Minibinder variants against a Mycobacteriales YD repeat-containing protein

The target was a YD repeat-containing protein from Mycobacteriales, possibly a single domain of it.

Target sequence: MQMTVKAETTYEDGQLEKEFPIDIEAPPEAAEGEDALGDWGNDYLLEHAIGDGKHQNSNGLYEVTILECSDRPDLVGYTATGQG

Starting binder sequence: SKFFMAKIEYLAKRIREDPDNSSEIFREGLDVLSLVNRINEKIGSEKLEEDRREMMKELAKAQREALAKKAAQ

Here is the predicted structure of the unmutated complex.
Amino acid sequence: MQMTVKAETTYEDGQLEKEFPIDIEAPPEAAEGEDALGDWGNDYLLEHAIGDGKHQNSNGLYEVTILECSDRPDLVGYTATGQG
Amino acid sequence: SKFFMAKIEYLAKRIREDPDNSSEIFREGLDVLSLVNRINEKIGSEKLEEDRREMMKELAKAQREALAKKAAQ
């Protein structure tokens, strides 16, 4: 499924963000509920998180937000989050 | 989870109020979030996982604001 995302990464001493199109595993249907969406976000959406290449073993927070998705406009605004 | 959320809200407030020391406060926040994750690995609570995501967003927002303030100085 095609969508545009914003990846935002926050470190103790820096930050970065980028918007880009992706092709991703189809998200669960709305009827499957928020838990299924959360699992999909953790498994597939968060893989598009970005780093600066300098913070290996770092204390970063990662966010990936759906900005545009014509096939699933109800998902616009959803954010997967990670730490690492 | 009210305890953990209140802790993160407090740390986020400290970050915004003291941008020059935000790095140390941010690290405290990351330690809290790591603890929440370890607890939820044992419990498997969907509610706690959702709360952890909200706490992560709040902490990140505060840190990004603090970094922007420091860059503007």
């Amino acid at each position: 499924m095609q969508m545009t995302v914003k990846a935002e990464t926050t470190y103790e001493d820096g930050q970065l963000e980028k918007e880009f199109p992706i092709d991703i595993e189809a998200p669960p249907e709305a009827a499957e509920g928020e838990d299924a969406l959360g699992d999909w976000g953790n498994d597939y959406l968060l893989e598009h998180a970005i780093g600066d290449g300098k913070h290996q073993n770092s204390n970063g927070l990662y966010e990936v937000t759906i900005l545009e998705c014509s096939d699933r406009p109800d998902l616009v605004g959803y954010t997967a989050t990670g730490q690492g | 989870s009210k305890f953990f959320m209140a802790k993160i809200e407090y740390l986020a407030k400290r970050i915004r109020e003291d941008p020059d020391n935000s790095s140390e406060i941010f690290r405290e926040g990351l330690d809290v979030l790591s603890l929440v994750n370890r607890i939820n690995e044992k419990i498997g609570s969907e509610k706690l996982e959702e709360d952890r995501r909200e706490m992560m967003k709040e902490l990140a927002k505060a840190q990004r604001e603090a970094l922007a303030k420091k860059a503007a100085q």

All structures were predicted, and every effect on binding came from a computed interface score rather than an experiment.

Trial 1 made the binder edit Ala60Leu and was far inferior to the start by the score. Ala60, on helix 3, had rested against target Leu61, and with leucine the binder could not be placed reliably. The larger side chain probably did not fit.

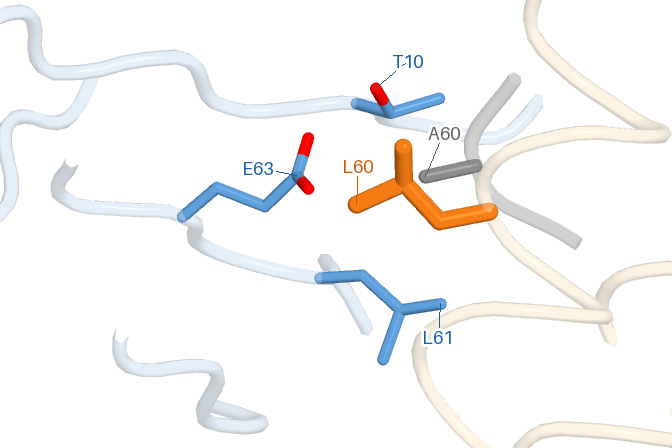
Ala60Leu near target Thr10, Leu61 and Glu63, with the old side chain gray, the new one orange and target residues blue. Here and below, any dashes link polar atoms that lie close in one sampled model; the text counts only contacts that most of the models share.

Trial 2, Phe26Ser + Arg27Gly + Glu46Asn + Ala60His, scored as far inferior to the start. On helix 2, Phe26 had covered target Thr10, Tyr11, Glu12 and Leu61, while Arg27 formed a salt bridge with target Glu12. No dependable binding mode emerged. Losing the aromatic ring, putting glycine in a helix and crowding position 60 could each have contributed.

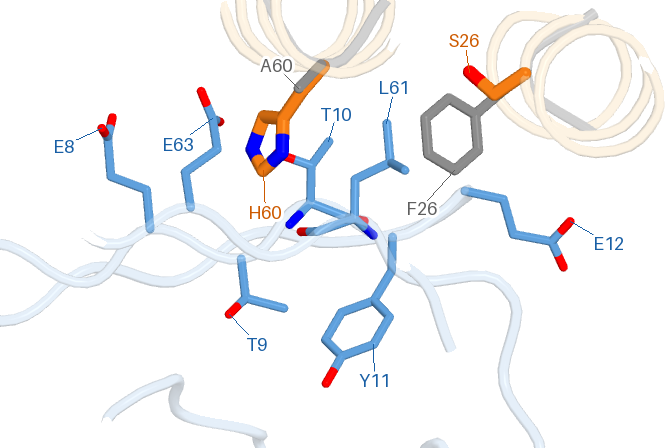
Phe26Ser and Ala60His overlaid on the earlier pose, near target Thr10, Tyr11, Glu12 and Leu61.

Trial 3, Arg27Met, was about level with the start and was not kept. Methionine still lay against target Glu12 without the salt bridge, and binder Gln63 gained a hydrogen bond to the backbone of target Tyr11. The charge at position 27 therefore seemed dispensable, at least with a long, flexible replacement.

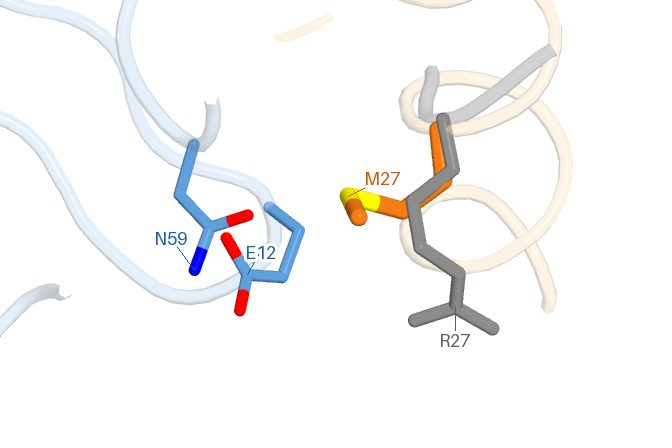
Arg27Met with target Glu12 and Asn59.

In trial 4, Arg64Leu was far inferior to the start by the score. Arg64, on helix 3, had made a salt bridge with target Glu8, hydrogen-bonded to target Thr10 and touched target Gln15. The variant's placement was uncertain, plausibly because leucine offered this polar patch neither a charge nor a side-chain hydrogen bond.

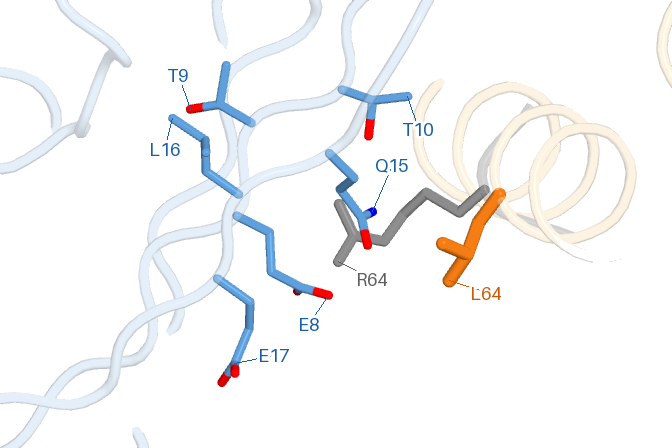
Arg64Leu with target Glu8, Thr10 and Gln15.

In trial 5, Glu46Arg was far superior to the start by the score and became the running best. Glu46, on helix 3, had held its negative charge close to target Asp35. Arginine kept that contact and added a salt bridge with target Asp39, so turning repulsion into attraction was the likely benefit. Binder Glu49 also gained a hydrogen bond to target Asn42, although it now sat near the like charge of target Asp39.

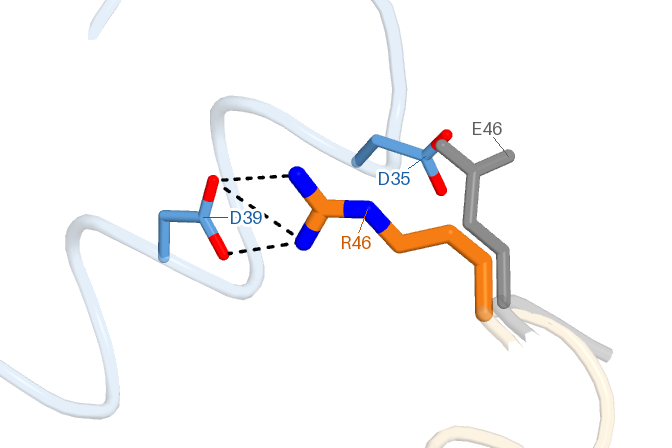
Glu46Arg with target Asp35 and Asp39.

Trial 6 added Arg53Asn, which the score judged inferior to the running best. Arg53, on helix 3, had only grazed target Thr81, whereas asparagine hydrogen-bonded to it, and binder Glu49 was no longer close to target Asp39. These apparently favorable changes did not explain the result.

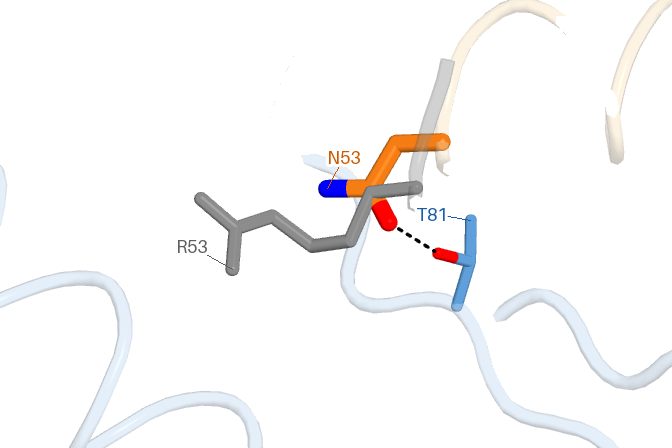
Arg53Asn with target Thr81.

Trial 7 combined Ser34Thr + Arg52His + Ala60Trp + Leu67Ser and came out far inferior to the running best. The binder sat differently on the target. Ser34 and Arg52 had hydrogen-bonded to target Gln83, and Leu67 had lain along target Asp13, Gly14 and Gln15. Now Thr34 bonded to the backbone of target Gly51, while His52 and Ser67 made no lasting contact. Trp60 met target Leu46, Ala49, Tyr62 and Gly82 instead of Leu61. Its bulk may have forced the move, though no edit was isolated.

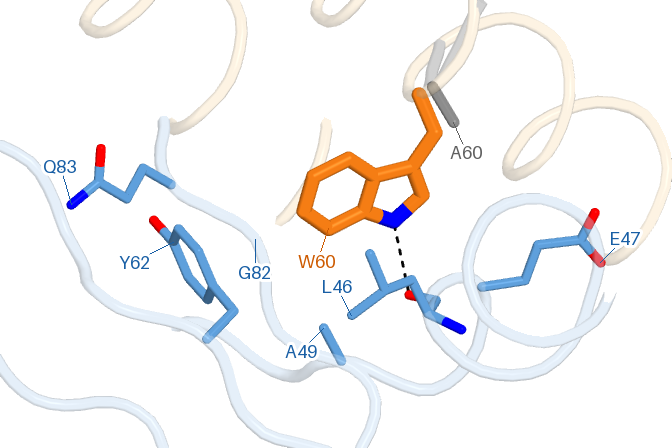
Ala60Trp with the old binder overlaid on the new pose, near target Leu46, Ala49, Tyr62 and Gly82.

Trial 8, Phe26Tyr + Arg52Glu + Lys57Gln + Ala68Ser, was inferior to the running best by the score. Tyr26 kept the ring's contacts and hydrogen-bonded to the backbone of target Thr10, Ser68 bonded to target Gln15, and Gln57 stayed against target Thr79 and Thr81. Glu52, however, lost the bond to target Gln83. That loss, or a more negative binder facing an acidic target, may have outweighed the additions.

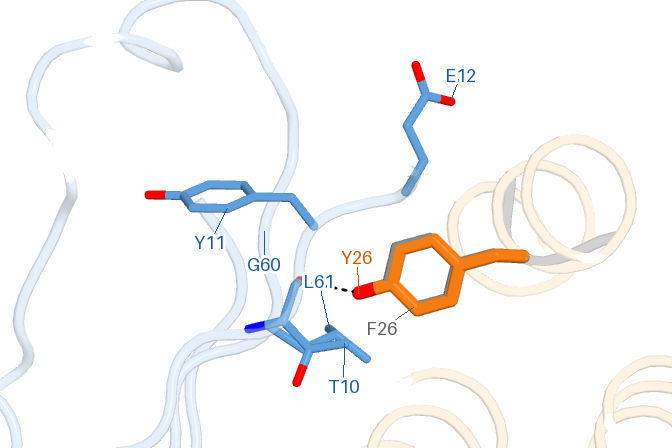
Phe26Tyr with target Thr10, Tyr11, Glu12 and Leu61.

Trial 9 tested Lys57Glu, and the score rated it far inferior to the running best. Lys57, on helix 3, had stretched across target Thr79 and Thr81, whereas glutamate brought a like charge near target Glu63. The binder shifted, losing the bridge from Arg46 to target Asp39 and the bond from Glu49 to target Asn42. Local repulsion seemed to have disturbed contacts farther along the helix.

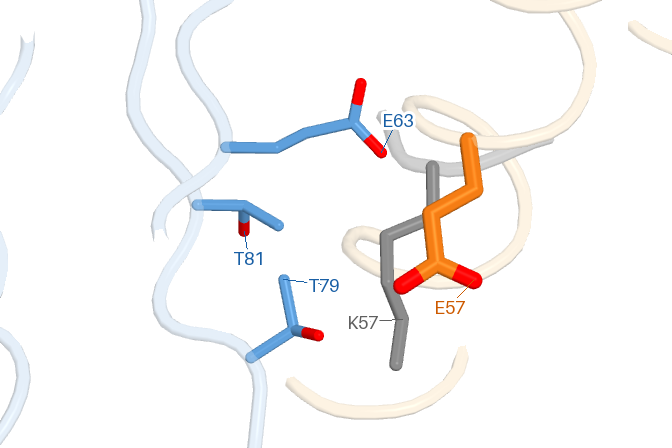
Lys57Glu with target Glu63, Thr79 and Thr81.

With Phe26Gln + Arg46Asn + Ala60Leu + Gln63Met, trial 10 was far inferior to the running best. No convincing complex was predicted. The edits removed the ring at 26, the charge paired with target Asp39 and the amide bonded to the backbone of target Glu12. Ala60Leu had already been very costly alone, so little could be concluded about the others.

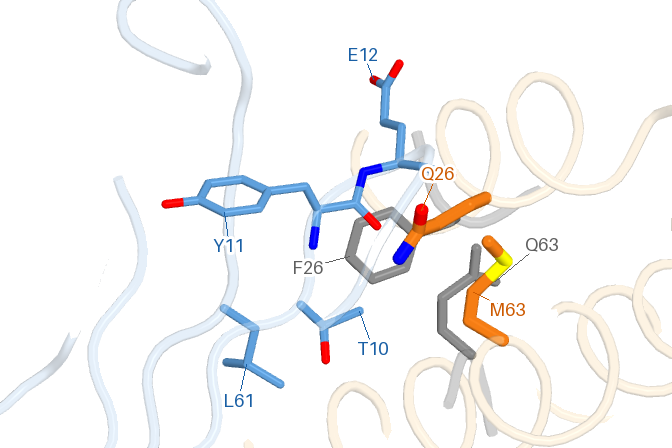
Phe26Gln and Gln63Met with target Thr10, Tyr11, Glu12 and Leu61.

Trial 11, Arg27Leu, scored as far inferior to the running best. The edit removed the charge paired with target Glu12, and the binder's position became uncertain. Because methionine had been tolerated in the starting design, charge loss alone was an unlikely cause. Leucine's shorter, branched shape might have mattered, but the contacts did not settle this.

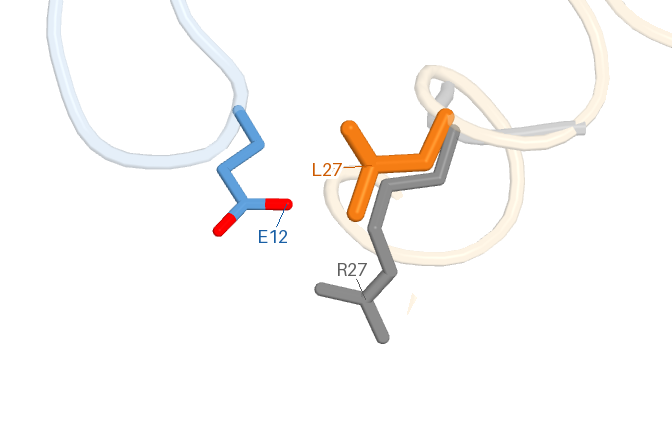
Arg27Leu overlaid on the earlier pose, near target Glu12.

Trial 12 introduced Arg27Asp + Leu30Lys + Leu33Phe + Met56Arg and was far inferior to the running best by the score. Binder Leu30, Leu33 and Met56 had clustered around target Leu61, and the variant found no reliable placement. Burying charges in that hydrophobic cluster, crowding it with a ring and facing target Glu12 with aspartate were all possible causes.

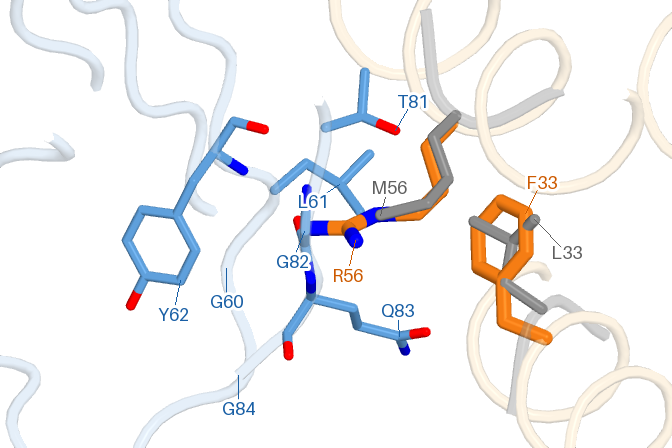
Met56Arg and Leu33Phe overlaid on the earlier pose, near target Leu61, Thr81, Gly82 and Gln83.

Trial 13 introduced Ser23Ala + Arg46Lys + Glu50Arg + Arg53Asn and was superior by the score, so all four edits entered the running best. Glu50, on helix 3, had sat near the like charge of target Glu34, whereas Arg50 formed salt bridges with target Glu34 and Asp35. Lys46 preserved the bridge to target Asp39, and Asn53 hydrogen-bonded to target Thr81. Ala23 still touched target Glu12 but gave up serine's bond to its backbone. The charge reversal at 50 was a plausible source of the gain, particularly as Arg53Asn alone had been inferior, but it was not tested separately.

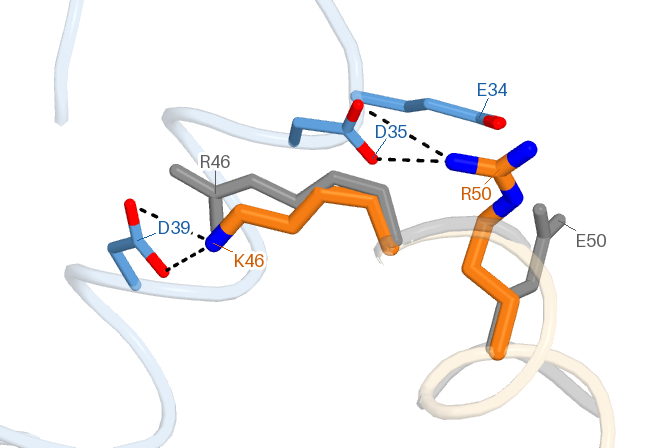
Arg46Lys and Glu50Arg with target Glu34, Asp35 and Asp39.

Trial 14, Leu30Glu + Asn53Gln + Leu59His + Leu67Met, came out far inferior to the new running best. Leu30 and Leu59 had both contacted target Leu61, Asn53 had bonded to target Thr81, and Leu67 had covered target Asp13 through Gln15. The complex could not be modelled with confidence, perhaps because polar side chains now faced the target's leucine.

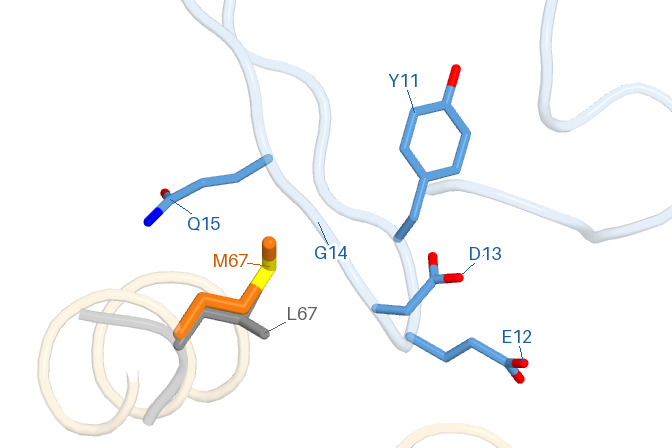
Leu67Met overlaid on the earlier pose, near target Asp13, Gly14 and Gln15.

For trial 15, Leu30Ala + Lys46Met + Arg52Lys + Arg64Val, the score was far inferior to that of the running best. The edits shrank a side chain touching target Leu61, altered a hydrogen-bond donor to target Gln83, and removed charges paired with target Asp39, Glu8 and Glu63. The binding mode was unresolved, as it had been when Arg64 alone was replaced, though the other edits could have contributed.

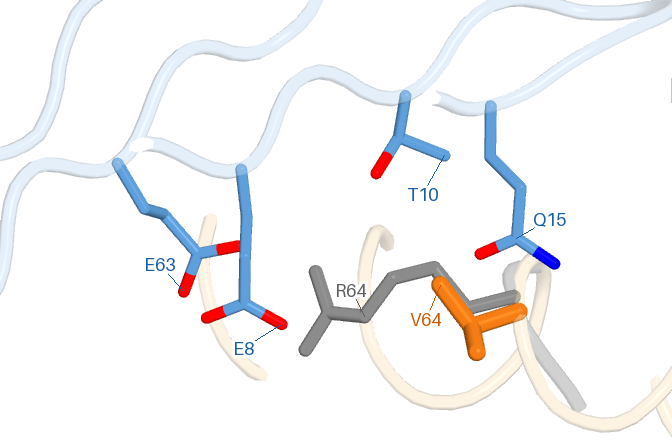
Arg64Val overlaid on the earlier pose, near target Glu8, Thr10, Gln15 and Glu63.

Trial 16, Asn21Lys + Arg50Lys + Asn53Lys + Gln63Met, was inferior to the running best by the score. Loop position 21 made no persistent target contact with either residue. Lys50 kept the bridges to target Glu34 and Asp35 with less packing, and Lys53 bonded to target Asn42 and the Thr81 backbone. Met63 touched target Thr10 and Glu12 but lost glutamine's bonds to the target backbone. Binder Leu33 and Glu49 also let go of target Leu61 and Asn42, respectively. Any of these losses could have mattered.

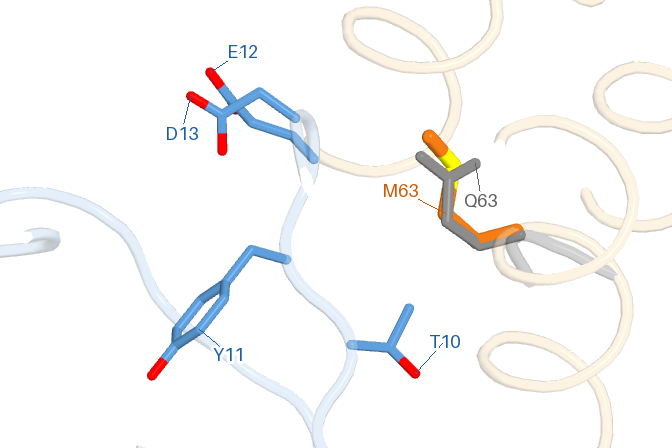
Gln63Met with target Thr10, Tyr11 and Glu12.

Trial 17 combined Leu35Glu + Arg52Trp + Met56Ile + Gln63Ile and scored as inferior to the running best. Binder position 35 had no stable target contact before or after, and Ile56 kept methionine's partners. Trp52 lay against target Gly82 and Gln83, and Ile63 against target Thr10 and Glu12, both without the former hydrogen bonds. Binder Ala60 gained contact with target Thr10 as Phe26 lost it, Arg27 packed less against target Glu12, and Arg64 lost its bridge to target Glu8. The new nonpolar contacts apparently did not repay these losses.

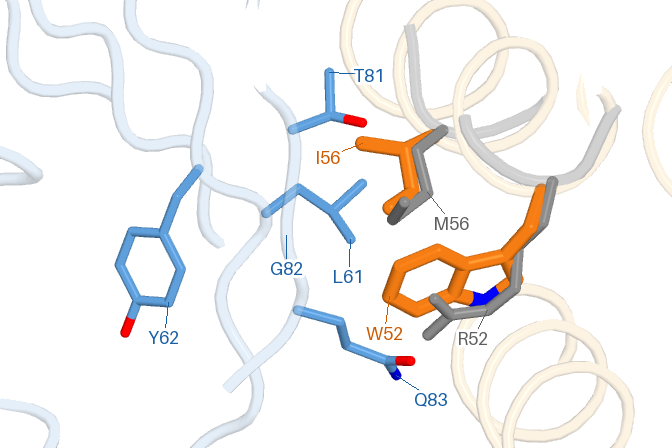
Met56Ile and Arg52Trp with target Leu61, Thr81, Gly82 and Gln83.

The best design overall came from trial 13. It differed from the start by Ser23Ala + Glu46Lys + Glu50Arg + Arg53Asn, was far superior to it by the score, and had a confidently predicted interface.

Final binder sequence: SKFFMAKIEYLAKRIREDPDNSAEIFREGLDVLSLVNRINEKIGSKKLERDRNEMMKELAKAQREALAKKAAQ

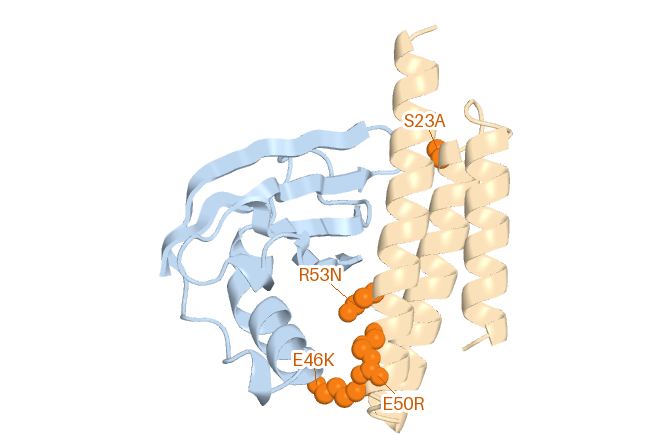
The whole final complex, with the target pale blue, the binder pale orange and side chains that differ from the start as orange spheres.

The predictions favored positive charge along binder helix 3, facing the target's acidic residues. The clearest evidence was for a basic residue at 46, near target Asp35 and Asp39, and for Arg64, near target Glu8 and Glu63. Arg50, facing target Glu34 and Asp35, was supported only in combination. The favored designs also surrounded target Leu61 with hydrophobic Phe26, Leu30, Leu33, Met56 and Leu59 and a small Ala60. Around this core they kept hydrogen bonds from Ser34 and Arg52 to target Gln83, and from Gln63 to the backbone of target Tyr11 and Glu12. Apart from Ala60, these core and hydrogen-bonding positions were varied only in groups.

The predictions argued against bulk at binder position 60, acid at 46 or 57, a hydrophobic replacement for Arg64 and, less directly, polar residues around target Leu61. Position 27 accepted arginine or methionine but not leucine, and an added hydrogen bond, as at 53, did not by itself improve predicted binding.